Researcher: The site on this bacterial YdhG-like domain-containing protein mixes aromatic rings, charged side chains and loop backbone. How can a nanobody cover the greasy parts while giving the polar groups partners to replace water?

The target sequence is: MKSREDYGDSAEQWFAALEEPLASLAAELRTLIQKAAPTASECIKWGVPVYEQSGPICSLRTAKNYIALQFHLSGTQLDDPDGLLEGSGKNMRHVKIHVSKEVKKRQFTGWIKQAAKANQQQD

The starting nanobody is: EVQLVESGGGLVQPGRSLTLSCAASGFISGFNLVGWYRQAPGKQRELVAAIGDVQTIYADSVKGRFTISRDNAKNSIYLQMNSLRPEDTALYYCAAVSTEERKYYWGQGTQVTVSS

A model of the two together, with the target as the first chain:
Amino acid sequence: MKSREDYGDSAEQWFAALEEPLASLAAELRTLIQKAAPTASECIKWGVPVYEQSGPICSLRTAKNYIALQFHLSGTQLDDPDGLLEGSGKNMRHVKIHVSKEVKKRQFTGWIKQAAKANQQQD
Amino acid sequence: EVQLVESGGGLVQPGRSLTLSCAASGFISGFNLVGWYRQAPGKQRELVAAIGDVQTIYADSVKGRFTISRDNAKNSIYLQMNSLRPEDTALYYCAAVSTEERKYYWGQGTQVTVSS
Repeated sequence: MKSREDYGDSAEQWFAALEEPLASLAAELRTLIQKAAPTASECIKWGVPVYEQSGPICSLRTAKNYIALQFHLSGTQLDDPDGLLEGSGKNMRHVKIHVSKEVKKRQFTGWIKQAAKANQQQD
Repeated sequence: EVQLVESGGGLVQPGRSLTLSCAASGFISGFNLVGWYRQAPGKQRELVAAIGDVQTIYADSVKGRFTISRDNAKNSIYLQMNSLRPEDTALYYCAAVSTEERKYYWGQGTQVTVSS
């Protein structure tokens, strides 16, 4: 457990410290992730909330005008027919979400479930 | 890579104030969060305050008493600590957090001791 590098076990202060419009967008994404992976843990790592179930599933990274939903270990394996995922890393891919209209609930839920399943099958 | 050097720690009486400073060897504007952590004897290192482009975060135990600020032109991070209590006694570390590198950069720490 690497709790000395986190805000502790809870991400509440991280979400509470955001201003609008990012605060509402982050809350929407948090709810979506928790519904898609209800047994995943939520903790702060490297300054962002990270969701884990047998390894990292995804994380949320803020920028001035968007939130990136990031997929760590299985990003290249996710079904992405619309080409929404970005990144050139070996495994990691992300999608940038600027506004609530860009939250593709069905698609994002599918990615989160795929990533969680991939972690269980790998170990 | 960045090097971080803290200063401003010391021994103070309860209720007094201190300002901690952190000088960085590189641009702090390139990090997702920069801030202050502390570690008291026998306890885990904990966040005190962090500041980024879209957030300013305080631990509940210091809200209303401590204020974090940064000066990007001077590559410096500050912690104004008011109404100090004995439980604030700790080694205070400056930190820069890179989400992209999945890495924390740490200073060496500066001791703050609050005692009668």

Modeller: All structures and binding effects here are model predictions, not experimental findings. Numbering runs sequentially along each chain, without an antibody scheme.

Researcher: Should R102A/Y104N, in the binder's CDR3 loop, be considered a downgrade from the start?

Modeller: Yes, a large predicted downgrade. Binder R102 and Y104 both lie against target W46 and hydrogen-bond with it, while R102 also bonds to target H72. The variant has no reliable placement, and this design cannot separate the two changes.

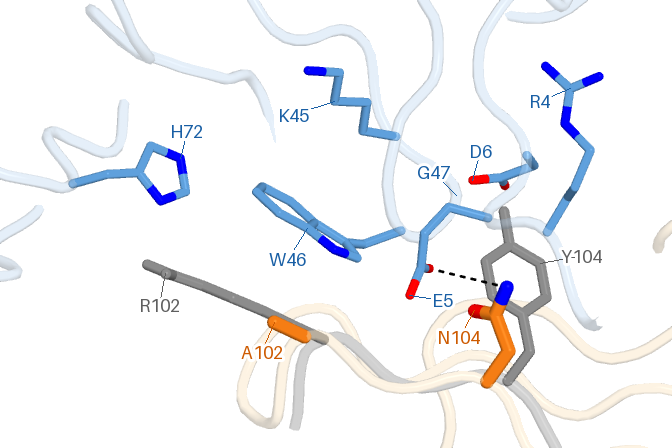
R102A/Y104N near target E5, W46 and H72, with old side chains gray, new ones orange and target residues blue. These views use one predicted model apiece and draw its polar contacts as dashes; the text follows the consensus of the predictions, so the two can differ.

Researcher: Suppose someone swaps in R102A alone. Is that an upgrade?

Modeller: No, a large computed downgrade, again without a dependable pose. Alanine can still make backbone hydrogen bonds, so the likely loss is arginine's long side chain against target W46 and H72.

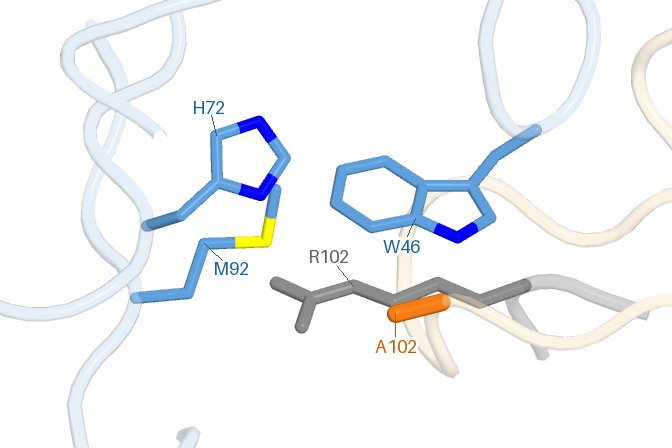
R102A beside target W46, H72 and M92.

Researcher: Does Q55L/R102V reduce binding?

Modeller: Yes, predicted binding falls sharply. In CDR2, binder Q55 hydrogen-bonds to the backbone of target W14, which leucine's side chain cannot do, and valine shortens binder position 102. With the new pose uncertain, either could be responsible.

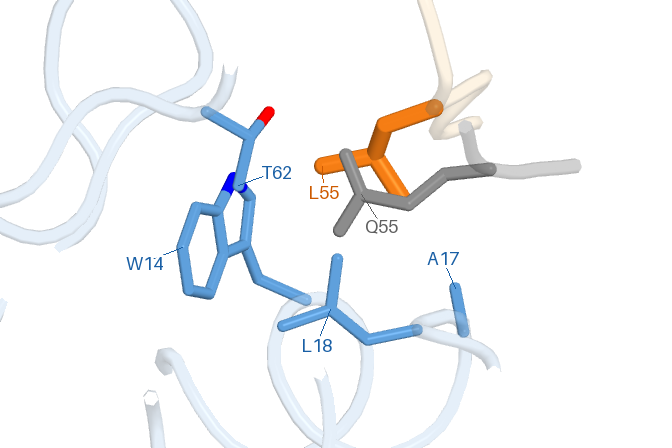
Q55L beside target W14, A17 and L18.

Researcher: Is T99I a downgrade from the running best?

Modeller: Yes, a predicted downgrade. Binder T99 touches target V48 and hydrogen-bonds to the W46 backbone. Isoleucine keeps V48 and reaches target R61 but loses the bond, suggesting that the hydroxyl is worth more than added bulk.

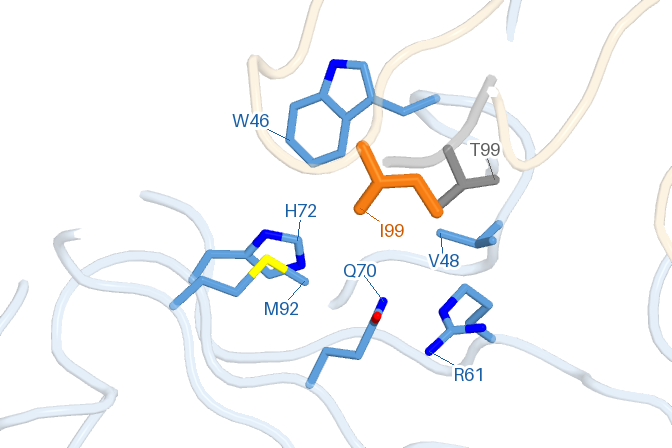
T99I among target W46, V48 and R61.

Researcher: Would swapping in V54Y be an upgrade?

Modeller: No, more of a wash in the predictions. Binder V54 rests against target L22, T62 and K64. Tyrosine trades T62 for A63 and adds hydrogen bonds with the backbones of target E19 and K64, without evident benefit. The start remains the running best.

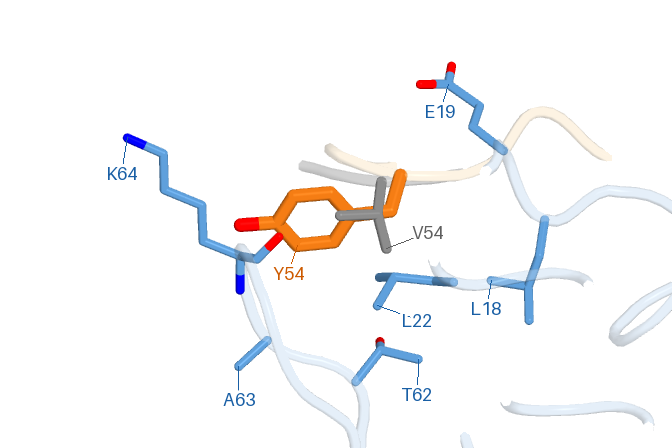
V54Y near target E19, L22 and K64.

Researcher: Does A50R reduce binding?

Modeller: No, it increases predicted binding and joins the running best. Alanine at this CDR2 position has no lasting contact, whereas arginine forms a salt bridge with target D9 and meets G47. Pairing those charges probably helps, and binder L47 also gains a backbone hydrogen bond with target Y7.

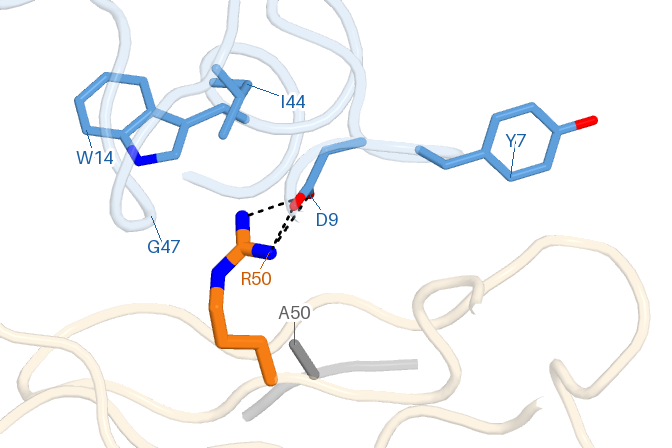
A50R beside target Y7, D9 and G47.

Researcher: Should R50Q/Y104H count as a downgrade?

Modeller: Yes, a computed downgrade. Glutamine bonds to the backbone of target G47 but gives up the D9 salt bridge. Histidine still touches target W46 but loses tyrosine's hydrogen bonds to D6 and W46. Either loss could matter.

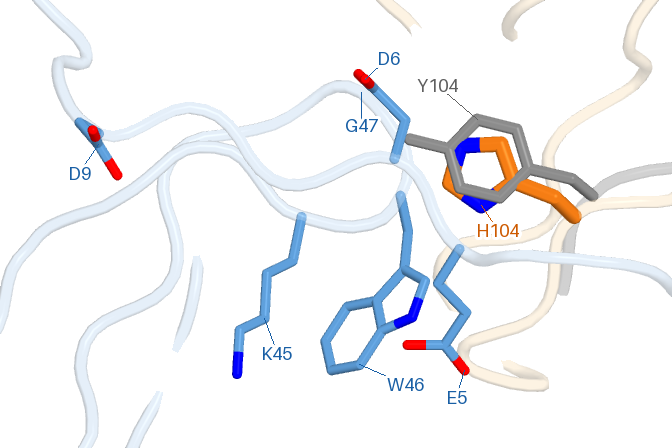
Y104H near target E5, D6 and W46.

Researcher: Suppose T99Y/E100W goes in. Is that an upgrade?

Modeller: No, a large predicted downgrade. Binder T99 sits against target V48, and binder E100 against target M92. Two big rings may crowd this stretch of CDR3, though there is no trustworthy pose to confirm it.

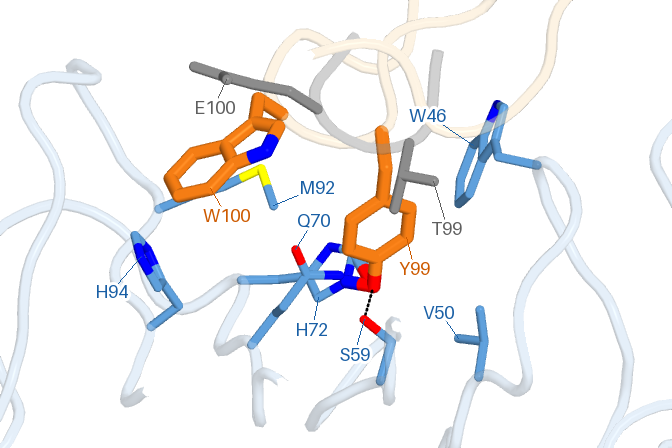
T99Y/E100W near target W46, Q70 and M92.

Researcher: Does Q55L by itself reduce binding?

Modeller: Yes, modelled binding drops steeply, and the placement becomes uncertain. In the running best, binder Q55 nestles among target W14, A17 and L18, making two hydrogen bonds to W14. Leucine is similar in size, so the polar amide appears to be what counts.

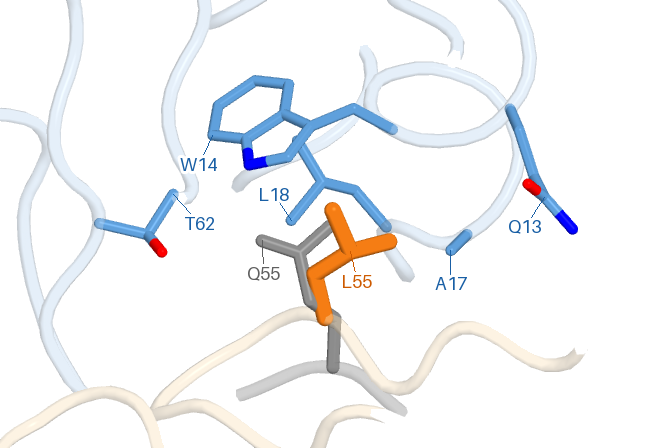
Q55L laid onto the earlier design's pose, beside target W14, A17 and L18.

Researcher: Would you call V97A a downgrade?

Modeller: No, a predicted upgrade, and it carries forward. Alanine in CDR3 still touches target W46, while binder L33 now reaches that tryptophan and binder N32 bonds to its backbone. The smaller side chain may let CDR1 settle closer, although a few contacts elsewhere disappear.

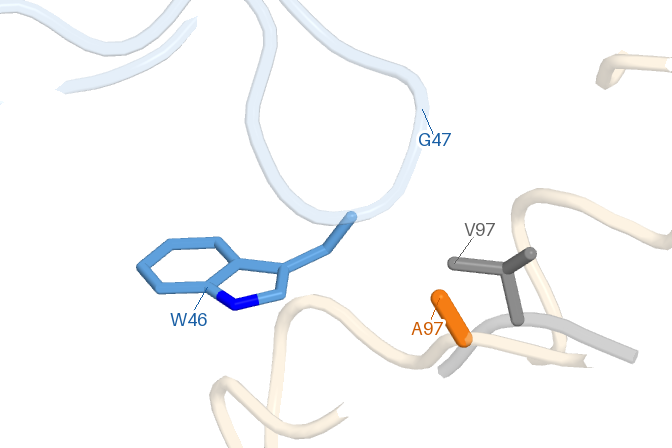
V97A beside target W46 and G47.

Researcher: If someone swaps in Y104L, is that an upgrade?

Modeller: No, computed binding is about level, so tyrosine stays. Leucine still covers target Y7 and W46 without the hydrogen bond to the W46 backbone. That suggests nonpolar coverage is this position's main job.

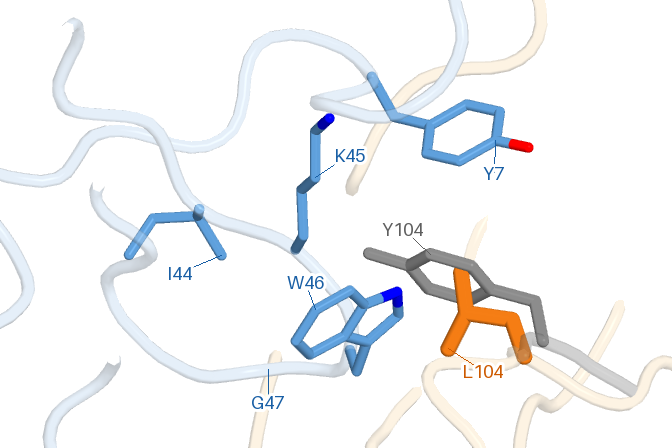
Y104L near target Y7 and W46.

Researcher: Does F31L/L33V, in CDR1, reduce binding?

Modeller: No, predicted binding increases, and both changes join the running best. Binder position 31 loses a marginal contact with target R61, and position 33 withdraws from target W46, only grazing G47. Meanwhile binder R50 gains a hydrogen bond to the G47 backbone. The benefit may be indirect, and neither change can claim it alone.

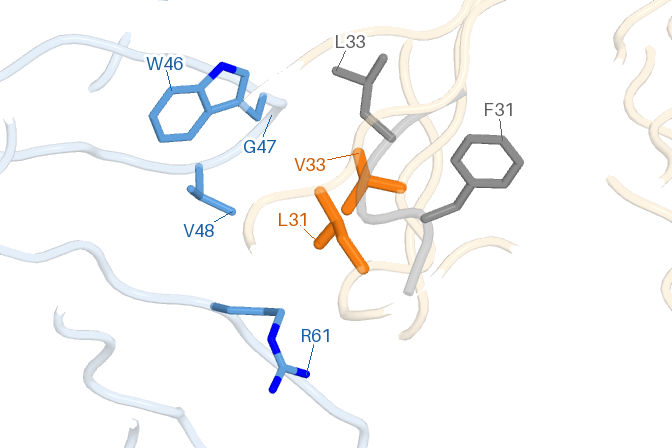
F31L/L33V near target W46, G47 and R61.

Researcher: Should R50A/T99V be considered a downgrade?

Modeller: Yes, a modelled downgrade. Alanine gives up target D9 and G47. Valine keeps target V48 but loses the hydrogen bond that binder T99 now makes to target Q70. Both changes remove polar contacts, so both may contribute.

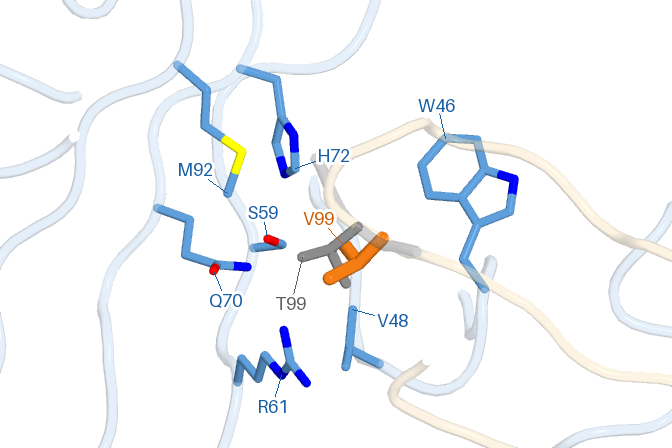
T99V among target W46, V48 and Q70.

Researcher: Suppose the change is R50Y/Y104R. Would that be an upgrade?

Modeller: No, a large predicted downgrade. Binder Y50 only brushes the target, while binder R104 takes over the salt bridge to target D9 and leaves Y7 and W46. Apparently a bridge from elsewhere does not make up for these combined losses.

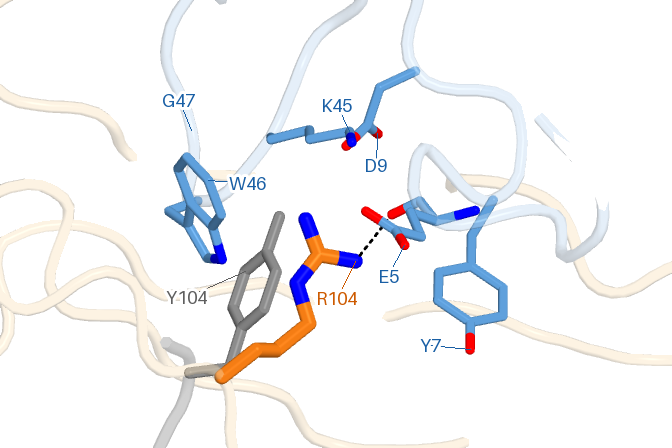
Y104R near target Y7, D9 and W46.

Researcher: Does Y58Q/R102L reduce binding?

Modeller: Yes, it reduces computed binding. Yet binder position 58 keeps its backbone bond to target Q13, and leucine at 102 retains arginine's contacts with target W46 and H72. The contacts do not explain this result.

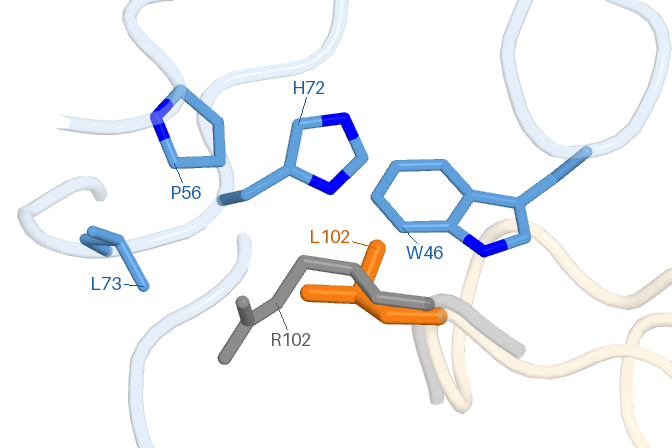
R102L beside target W46 and H72.

Researcher: Is R50L a downgrade from the running best?

Modeller: Yes, a large one in the predictions. Leucine loses the salt bridge to target D9 and the hydrogen bond to G47, and scarcely reaches Y7. Binder framework contacts with target Y7 go too, suggesting that arginine helps seat the neighbouring surface.

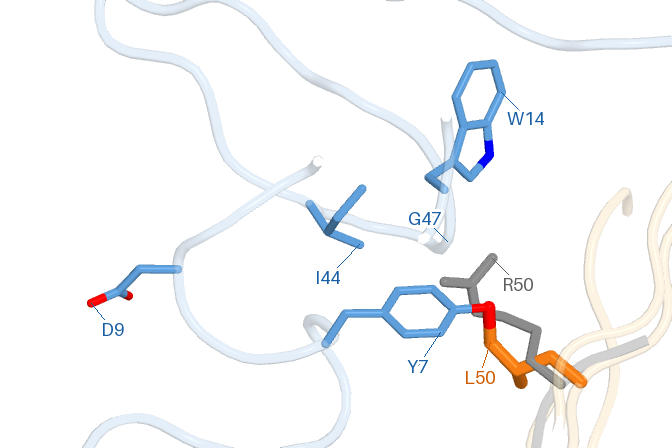
R50L near target Y7, D9 and G47.

Researcher: Would swapping in R50M be an upgrade?

Modeller: No, a large predicted downgrade. Methionine is long and flexible enough to touch target G47, but makes neither the hydrogen bond there nor the D9 salt bridge. Reach without arginine's charged tip seems insufficient.

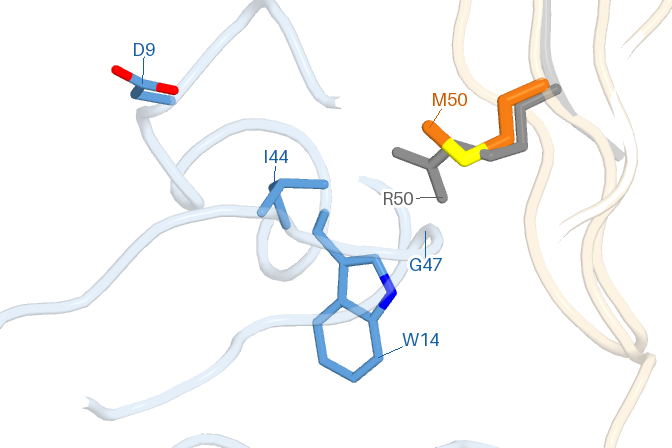
R50M beside target D9 and G47.

Researcher: Does T56F/S98M reduce binding?

Modeller: Yes, modelled binding falls. Binder position 56 only skims target A17 either way, and position 98 loses a faint contact with target W46. Those differences explain little, though binder L47 also loses its backbone bond to target Y7, so the interface may shift.

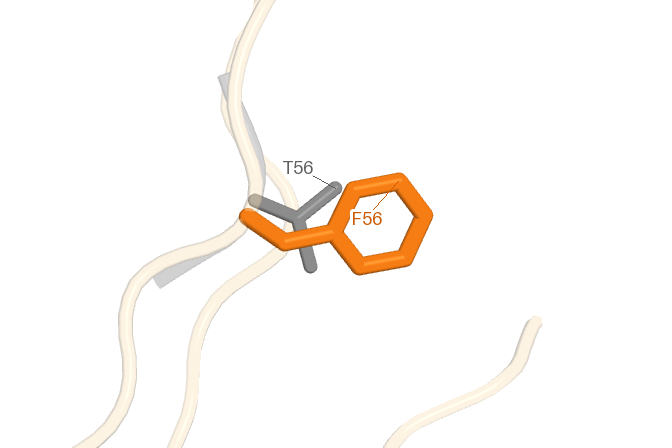
T56F, with no target residue close enough to be drawn.

Researcher: Which design ranks highest overall?

Modeller: The one carrying F31L/L33V/A50R/V97A. It is predicted to bind far better than the start, with a confidently modelled interface.

Its sequence is: EVQLVESGGGLVQPGRSLTLSCAASGFISGLNVVGWYRQAPGKQRELVARIGDVQTIYADSVKGRFTISRDNAKNSIYLQMNSLRPEDTALYYCAAASTEERKYYWGQGTQVTVSS

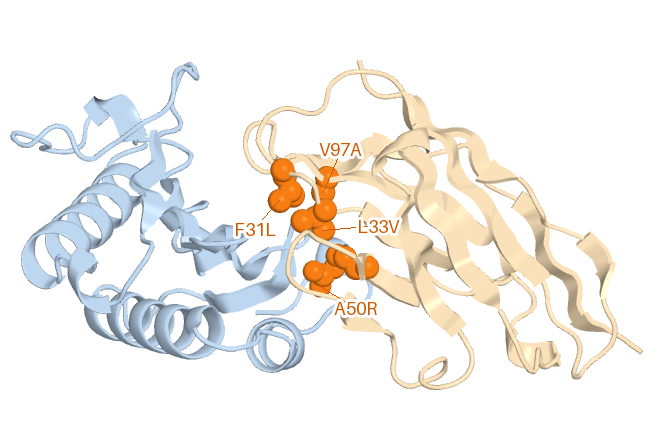
The whole final complex, with the target pale blue, the binder pale orange and side chains that differ from the start as orange spheres.

Researcher: What does this target want from a binder?

Modeller: The predictions favor well-placed polar groups: arginine at binder position 50 for target D9 and G47, glutamine at 55 for target W14, and threonine at 99 near target V48 and Q70. Around target W46 they favor a long arginine at binder position 102, a small alanine at 97, and tyrosine or leucine at 104. The smaller CDR1 pair, L31 and V33, is preferred as a unit. Binder position 54 accepts valine or tyrosine, and the framework covers target Y7.

The predictions argue against nonpolar replacements at binder positions 50, 55 and 99, cutting 102 down to alanine, and placing large rings at 99 and 100 together.